Designing an antibody against DNA polymerase III subunit chi

The target is the chi subunit of DNA polymerase III, the enzyme that copies the bacterial chromosome, here from Pseudomonadota. The binder is an antibody Fv, numbered sequentially along each chain.

Target sequence: MTQVDFYILDDKARINRYSLACRLTEKIYHQGRRVFIHTVSADEARHMERLLWTFRQGSFIPHGLLGSADATTTPVIIGSSGDAGEEQDVLINLAPEVPNFFSRFSRVAELIDREPEVKRSGRERFRFYRNRGYPMNTHNIDL

Starting design: VH: EVQLLESGGGLVQPGGSLRLSCAASGLTRSDDDMTWVRQAPGKGLEWVSGILQAFRDKYYADSVKGRFTISRDNSKNTLYLQMNSLRAEDTAVYYCAKVGVGRTSFDYWGQGTLVTVSS VL: DIQMTQSPSSLSASVGDRVTITCRSSQGIINSLAWYQQKPEKAPQSLIYANNKLQSGVPSRFSGSGSGTDFTLTISNLQPEDFATYYCQQAYGDPYTFGGGTKVEIK

Predicted structure:
């Protein structure tokens, strides 16, 4: 059954949810796992693609956009459509809604920062998983 | 093992104030939600107030909104309920409870503390 | 607020009987229904969470069923220690709300 982890940035945190996504992706990649990053728009997906190259000097995480990247050689895939291709390992959700395909994944990471609308939609997503009985953990992040 | 111990109940006149405490021990997770539930003599259970710990959100039943304030001191693992402008209908045993497995039920309860509001 | 209507308000039964208690919510609550047992002068104890899942240590003669708005607690092979008041509770919306309770008396 899908494990759901909420990562909630403290109001004092110096980073946003996109920077957190990069750090979490790096950690998961070094554990030998695959990551699918779900964004609300194609512009946000491209922003994440660029950020993964630049967020930390010397970071070489192979990644690419869904539909462009060869999944057999690319462990981190970024998408913004209603589709995650063949991905089913770790989902990082940056979108305001729970994607329809979430339950195919072994783990979902829900990233919440201090932006009011992100918190509002984050509360809705939290209730979504809780009311359906998914196993949940919460991580309060102070970076 | 989780143990919850309420204190601070007693007799108070209408319009008065009390502060309830719930000391928690044996908690294995810092993100568990904690709540107050009350039971008037001979009556059913009524949820009073709770903290959604993940978001630090505080919630109140309409019957106590504006008069009661919930808070939690994580360093002492203690939940508080500040009760102001007390009324006779607030007379009840007040239980502290913790959210359990699946986050849809209260699996640990304290023994309760009696609050009596009477002239 | 989500209203929880519980019936019957009381019942009497003999040891060995099958007892059924119903709970109805004023709107759909998906998997957010719990059942509690409360003995006289004691705190409530969780029996069932997420509609039909038994809490750890609860005898298998207790079962929960239902979905949406209609839920049932069943006690098979009623035992003397099952004399108690039973409450349903929804955790779908804020505030959480309880049913009015069902007192089970053993003949």
């Amino acid at each position: 059954m899908t494990q759901v982890d909420f990562y909630i940035l403290d109001d004092k945190a110096r980073i946003n949810r996109y920077s957190l996504a990069c750090r979490l992706t790096e950690k998961i990649y070094h554990q030998g796992r695959r990551v699918f990053i779900h964004t609300v728009s194609a512009d946000e997906a491209r922003h994440m693609e660029r950020l993964l190259w630049t967020f930390r000097q010397g970071s070489f995480i192979p990644h690419g956009l869904l539909g462009s990247a060869d999944a057999t050689t690319t462990p981190v895939i970024i998408g913004s459509s209603g589709d995650a291709g063949e991905e089913q390992d770790v989902l990082i959700n940056l979108a305001p809604e729970v994607p329809n395909f979430f339950s195919r994944f072994s783990r979902v990471a829900e990233l919440i920062d201090r932006e009011p609308e992100v918190k509002r939609s984050g509360r809705e997503r939290f209730r979504f998983y809780r009311n359906r009985g998914y196993p949940m953990n919460t991580h309060n992040i102070d970076l | 093992e989780v143990q919850l111990l309420e204190s601070g109940g007693g007799l108070v006149q209408p319009g008065g104030s009390l502060r309830l405490s719930c000391a928690a021990s044996g908690l294995t997770r810092s993100d568990d939600d904690m709540t107050w539930v009350r039971q008037a003599p001979g009556k059913g259970l009524e949820w009073v107030s709770g903290i959604l710990q993940a978001f630090r959100d505080k919630y109140y039943a309409d019957s106590v909104k504006g008069r009661f304030t919930i808070s939690r001191d994580n360093s002492k693992n203690t939940l508080y309920l500040q009760m102001n402008s007390l009324r006779a209908e607030d007379t009840a045993v007040y239980y502290c409870a913790k959210v359990g497995v699946g986050r849809t039920s209260f699996d640990y309860w304290g023994q309760g503390t009696l609050v009596t509001v009477s002239s | 607020d989500i209203q929880m209507t519980q019936s019957p308000s009381s019942l009497s039964a003999s040891v060995g009987d099958r007892v059924t208690i119903t709970c109805r919510s004023s709107q759909g609550i998906i998997n957010s229904l719990a059942w509690y047992q409360q003995k006289p002068e004691k705190a409530p104890q969780s029996l069932i969470y997420a509609n039909n899942k038994l809490q750890s240590g609860v005898p298998s003669r207790f079962s929960g069923s239902g979905s949406g708005t209609d839920f049932t607690l069943t006690i098979s092979n009623l035992q003397p220690e099952d004399f108690a008041t039973y409450y349903c509770q929804q955790a779908y919306g804020d505030p959480y709300t309880f049913g009015g309770g069902t007192k089970v008396e053993i003949k």

The site combines an arginine-rich helical stretch of the target (K119, G122, R123, F126, R127, R130, N131 and R132) with strand residues I8, I112, M136, N137, T138 and N140. Every structure and binding effect here comes from calculation, with no experiment behind it. Each trial makes substitutions in the parent, meaning the best design so far, and is compared with it.

Is the heavy-chain F55->Y + R103->P variant predicted to bind worse than the parent? Yes, far worse, and it cannot be placed reliably on the target. In the parent, F55 of CDR-H2 nestles against target I8, G122, R123 and F126, while R103 of CDR-H3 lies against target R130. Tyrosine may push a hydroxyl into a largely nonpolar hollow, and proline may distort the loop, but the trial cannot separate the two.

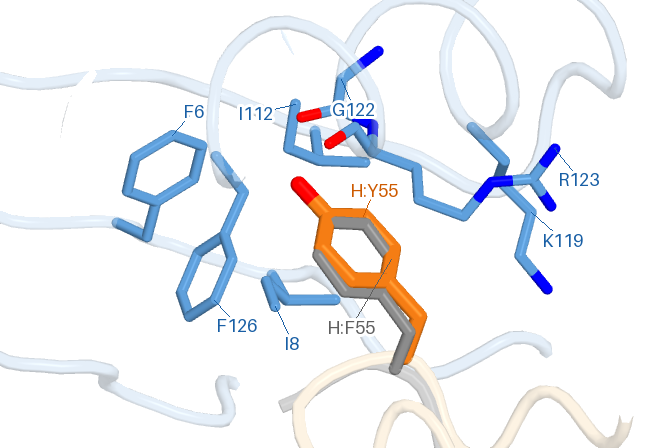
Heavy-chain F55->Y near target I8, G122, R123 and F126, with the old side chain gray, the new one orange and target residues blue. Here and below, any dashes link polar atoms that lie close in one sampled model; the description keeps to bonds found in a majority of the models.

How would you describe the predicted impact of heavy-chain D31->N on binding? Strongly negative, most likely. D31, in CDR-H1, rests against target T138 and hydrogen-bonds to both its side chain and its backbone. With asparagine, no dependable binding pose emerges. The two residues are similar in size, which suggests that the charge matters, or having two oxygens to accept hydrogen bonds.

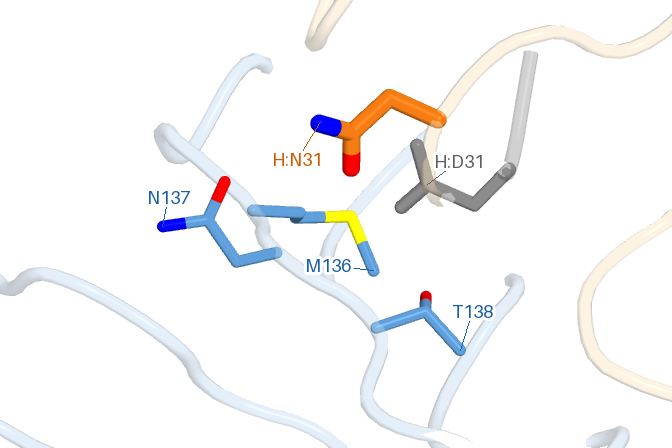
Heavy-chain D31->N beside target M136, N137 and T138.

What does heavy-chain R29->I + D31->N do to the binder's predicted affinity? It lowers it sharply, again leaving the pose uncertain. R29, also in CDR-H1, hydrogen-bonds to target N137 and the backbone of M136, which an isoleucine side chain cannot do. Since D31->N is already so damaging alone, the cost of losing R29 remains unknown.

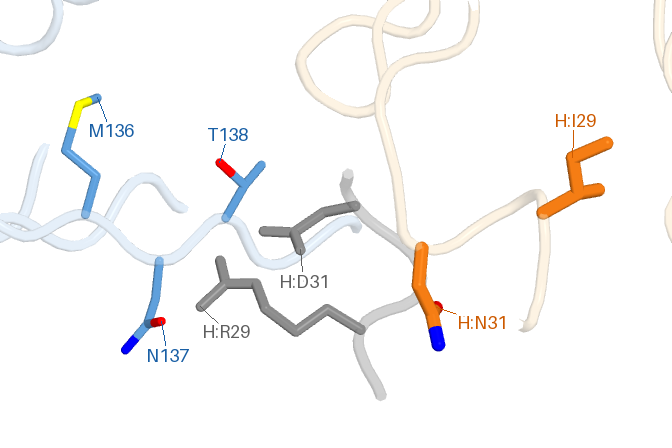
Heavy-chain R29->I + D31->N alongside target M136, N137 and T138.

Is the variant with heavy-chain F55->L + light-chain Y96->F expected to bind worse than the parent? Yes, much worse, with no convincing fit to the target. Leucine keeps position 55 nonpolar but gives up the flat ring that meets target F126 and its neighbours. Phenylalanine at 96, in CDR-L3, lacks the hydroxyl for the hydrogen bond to target R130. Either loss, or both, could be responsible.

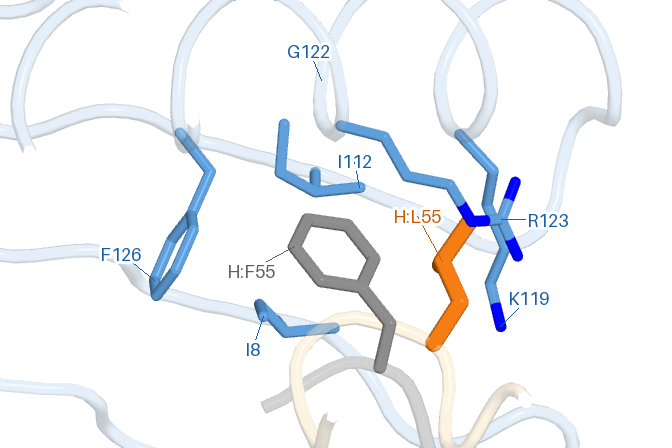
Heavy-chain F55->L laid onto the parent's pose, near target I8, I112, G122, R123 and F126.

How would you describe the modelled impact of heavy-chain Y59->Q on binding? Negative, most likely. This CDR-H2 position only grazes target R127, whether it holds tyrosine or glutamine, so the contacts do not explain the drop. The ring may help support the surrounding loops.

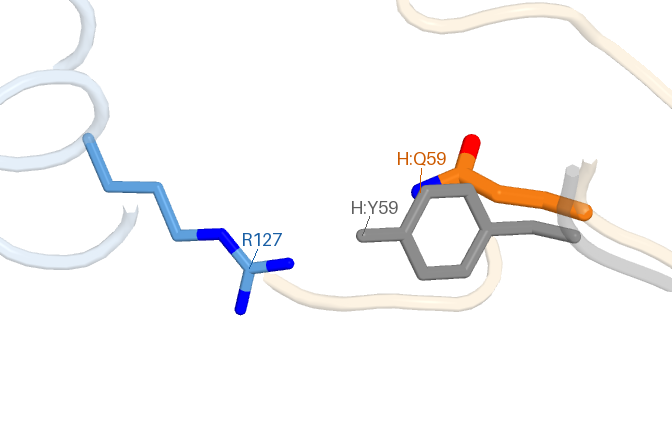
Heavy-chain Y59->Q beside target R127.

What does light-chain Y92->F do to computed affinity? It lowers it, and the starting design remains the parent. Both rings lie against target N131 from CDR-L3, so no lost contact accounts for the result. The only chemical difference is the hydroxyl, which may suit this polar edge of the site.

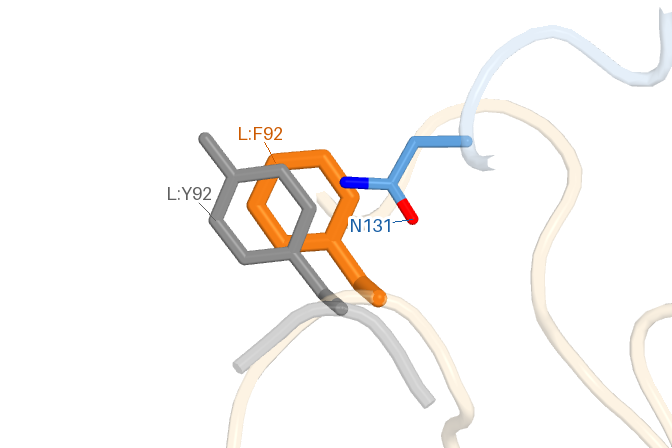
Light-chain Y92->F beside target N131.

Is the light-chain A91->G variant predicted to bind worse than the parent? No, it is better, and it becomes the new parent. Alanine and glycine alike only brush target R130 and N131 from this CDR-L3 position, and the changes appear elsewhere. The heavy-chain A54 backbone gains a hydrogen bond to target N140, heavy-chain R56 forms a salt bridge with target D10, and heavy-chain R103 replaces A54 against target F126. Light-chain D94 loses its salt bridge to target R127. Removing a methyl group may give the loop room or freedom to settle differently.

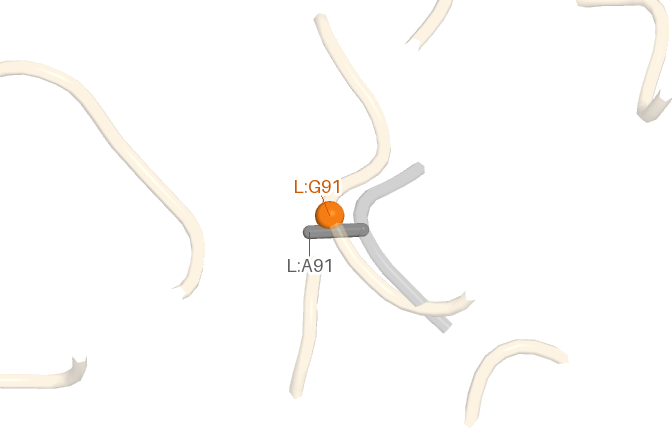
Light-chain A91->G, with no target residue close enough to be drawn.

How would you describe the predicted impact of heavy-chain V99->T + light-chain N31->K on binding? Positive, most likely, and both substitutions are carried forward. Heavy-chain position 99, in CDR-H3, has no lasting contact with the target before or after. In CDR-L1, N31 makes a backbone-to-backbone hydrogen bond with target N131 and leans on R132, whereas K31 only skims them. Heavy-chain V101 gains contact with target M136, but heavy-chain R29 loses its bond to that residue's backbone, and R103 eases away from target F126 and R130. These shifts do not explain the gain, and neither substitution can be credited alone.

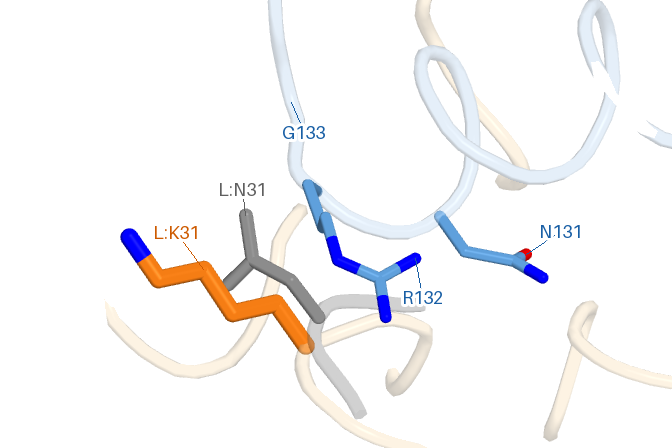
Light-chain N31->K near target N131, R132 and G133.

What does heavy-chain R103->K do to predicted affinity? Nothing meaningful; it holds steady, and the parent is kept. Lysine preserves the charge and sits more closely against target R130 than arginine now does. Light-chain K31, D94 and Y96 gain contacts with target R132, R127 and R130 respectively, while heavy-chain F55 loses one it has acquired with target I112. The added contacts bring no net benefit.

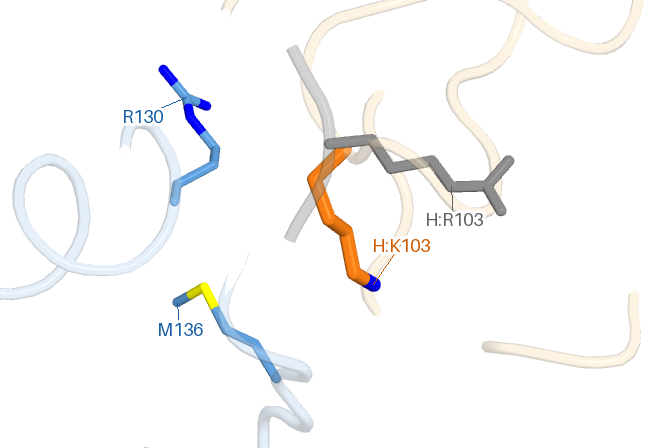
Heavy-chain R103->K near target R130 and M136.

Is the heavy-chain R103->S variant expected to bind worse than the parent? No, it is about equivalent, so R103 stays. Serine, like arginine, makes only glancing contact with target R130. Together with the lysine result, this suggests that the position needs neither length nor positive charge in this parent.

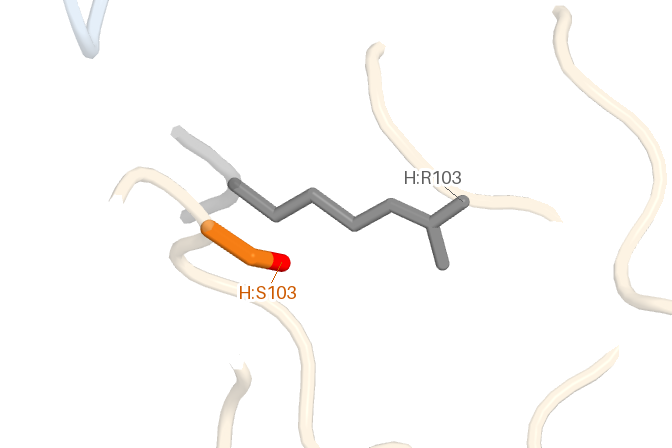
Heavy-chain R103->S, with no target residue near enough to be drawn.

How would you describe the modelled impact of light-chain G91->P on binding? Strongly negative, most likely. Glycine just brushes target N131, while proline makes a backbone hydrogen bond to target R130. Light-chain Y92 gains a backbone bond to target N131, the D94 salt bridge returns, and heavy-chain D31 closes on target T138. Against that, light-chain S32 loses its hydrogen bond to N131, and heavy-chain F55 and V101 lose touch with target I112 and M136. With glycine ahead of both alanine and proline, the position seems to favor a small, flexible residue.

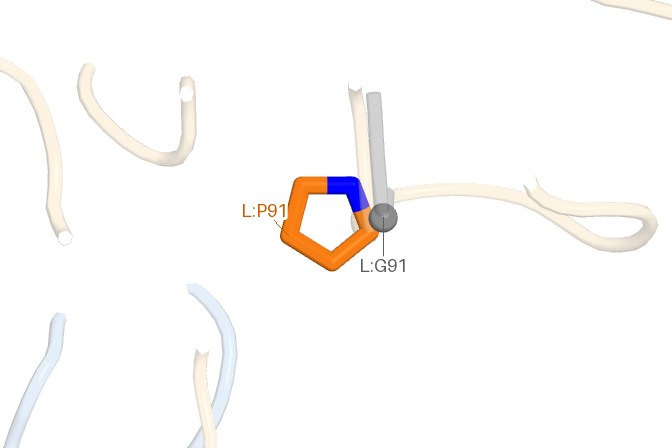
Light-chain G91->P, with no target residue within drawing range.

What does heavy-chain F55->N do to computed affinity? It lowers it greatly, and no trustworthy pose remains. In the parent, the ring contacts target I8, I112, G122, R123 and F126. A small polar amide probably cannot fill that hollow or make up for the water it would shed there. This substitution isolates F55, and it fits the poor results of the pairs containing tyrosine and leucine.

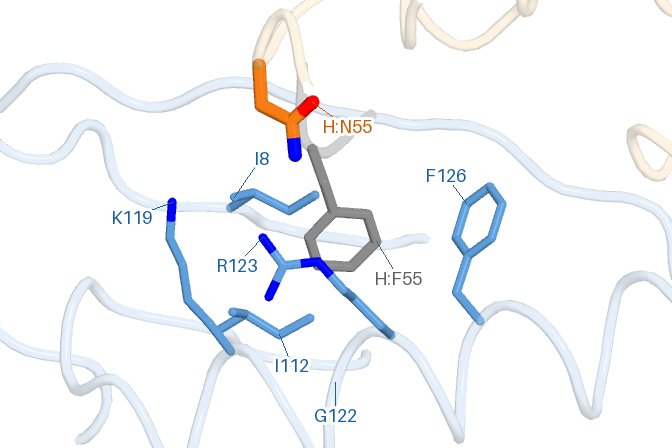
Heavy-chain F55->N laid onto the parent's pose, near target I8, I112, G122, R123 and F126.

Is the heavy-chain D31->L variant predicted to bind worse than the parent? Yes, it is worse. Aspartate only lightly touches target T138 in this parent, whereas leucine presses against both T138 and N140, so closer contact is not enough. Leucine and asparagine both remove the carboxylate, which may be what suits this polar strand on a site rich in positive charge.

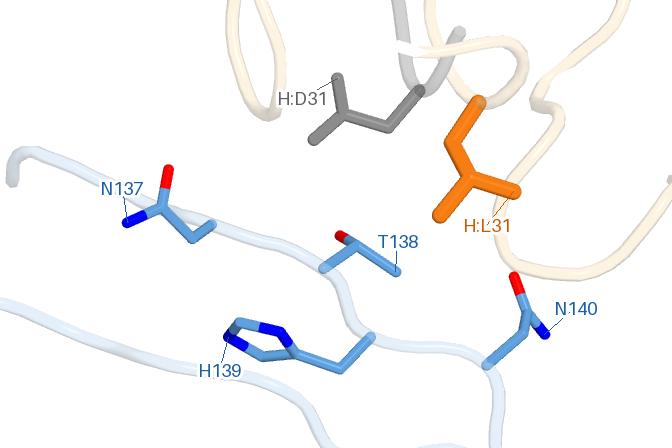
Heavy-chain D31->L alongside target N137, T138, H139 and N140.

How would you describe the predicted impact of light-chain K31->H on binding? Negligible, most likely, and K31 is retained. Where lysine skims target N131 and R132, histidine restores the backbone-to-backbone bond with N131. Heavy-chain D31 and R103 gain contacts with target T138, R130 and the M136 backbone, while heavy-chain F55, heavy-chain V101 and light-chain I30 lose theirs with target I112, M136 and N131 respectively. The exchanges may cancel, and a bond between backbones needs no particular side chain.

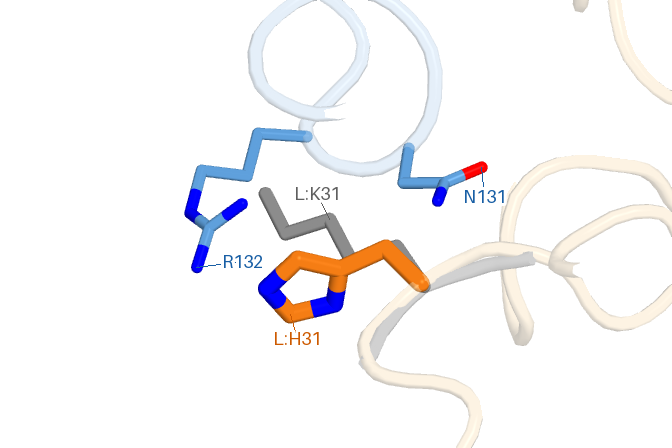
Light-chain K31->H beside target N131 and R132.

What does heavy-chain D33->F do to expected affinity? It lowers it a great deal. D33, in CDR-H1, has no persistent target contact, and phenylalanine only just reaches target R130. The light-chain D94 salt bridge appears, but heavy-chain V101 parts from target M136 and light-chain I30 from target N131. The ring may crowd the neighbouring loops, or the lost negative charge may matter near R130.

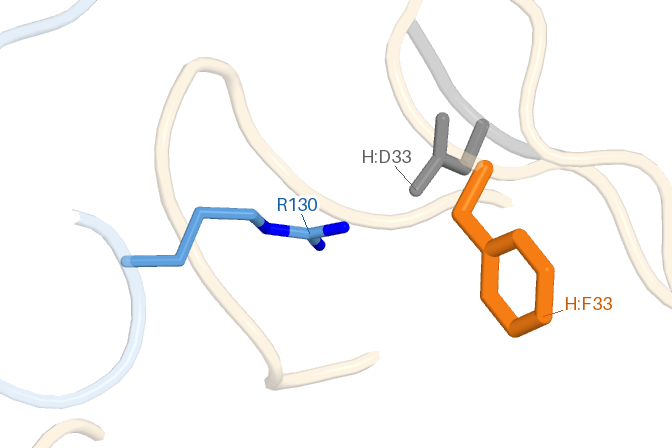
Heavy-chain D33->F near target R130.

Is the light-chain P95->V variant predicted to bind worse than the parent? No, it is better, and it becomes the parent. Neither residue keeps contact with the target, but their CDR-L3 neighbours engage it: the G93 backbone hydrogen-bonds to target R130, and D94 pairs with target R127. Heavy-chain D31 also settles against target T138, while V101 leaves target M136. Removing proline's backbone constraint plausibly lets the loop fit the helix better.

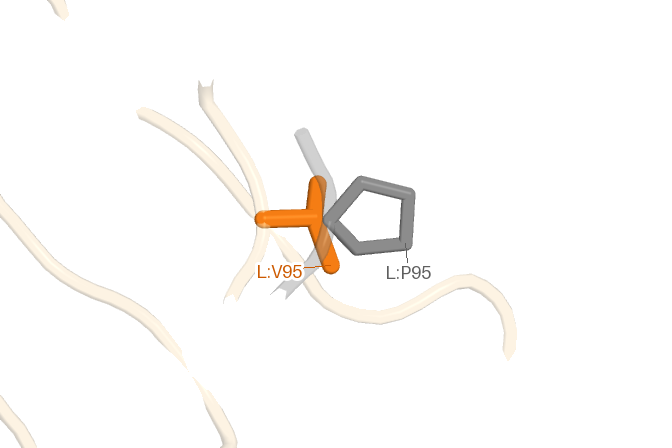
Light-chain P95->V, with no target residue close enough to appear.

How would you describe the computed impact of light-chain D94->N on binding? Negligible, most likely, so the parent stands. The salt bridge to target R127 gives way to faint contact with R127 and R130. That bridge has come and gone in both better and worse variants, so it probably contributes little, as is common for charge pairs exposed to water.

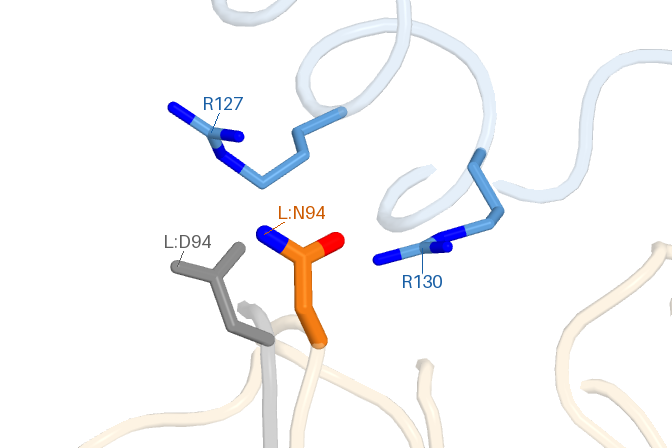
Light-chain D94->N near target R127 and R130.

The best design overall carries heavy-chain V99->T and light-chain N31->K + A91->G + P95->V. It is predicted to bind far better than the starting design, and its interface is modelled with confidence.

Final design: VH: EVQLLESGGGLVQPGGSLRLSCAASGLTRSDDDMTWVRQAPGKGLEWVSGILQAFRDKYYADSVKGRFTISRDNSKNTLYLQMNSLRAEDTAVYYCAKTGVGRTSFDYWGQGTLVTVSS VL: DIQMTQSPSSLSASVGDRVTITCRSSQGIIKSLAWYQQKPEKAPQSLIYANNKLQSGVPSRFSGSGSGTDFTLTISNLQPEDFATYYCQQGYGDVYTFGGGTKVEIK

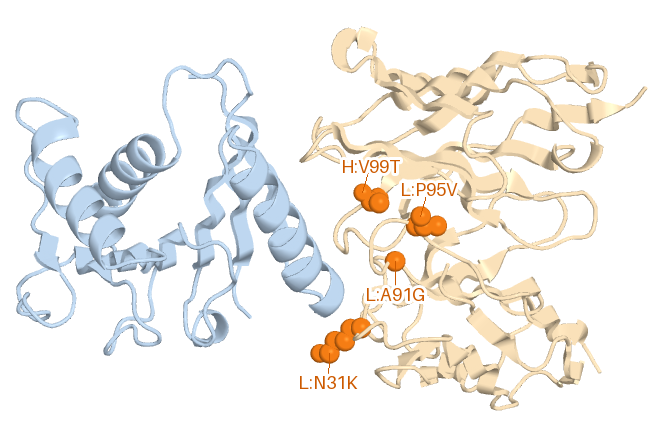
The final complex, with the target pale blue, the binder pale orange and side chains that differ from the start as orange spheres.

So what does this target want from a binder? On the heavy chain, the predictions favor phenylalanine at 55, in the hollow formed by target I8, I112, G122, R123 and F126, and aspartate at 31, against target T138. They also favor keeping D33 and Y59, though neither makes much direct contact. L52 and A54 against target F126, D57 paired with R123, and R29 bonded to N137 support the modelled interface, but none is tested alone.

On the light chain, the predictions favor tyrosine at 92 against target N131, with glycine at 91 and valine at 95 apparently helping CDR-L3 fit the helix. I30, the K31 backbone and S32 also meet target N131, while Y96 and the G93 backbone bond to R130. There is latitude at heavy-chain 103 (arginine, lysine or serine), light-chain 31 (lysine or histidine) and light-chain 94 (aspartate or asparagine). The predictions weigh against a small polar residue at heavy-chain 55, losing the carboxylate at heavy-chain 31, a bulky ring at heavy-chain 33, and proline at light-chain 91 or 95.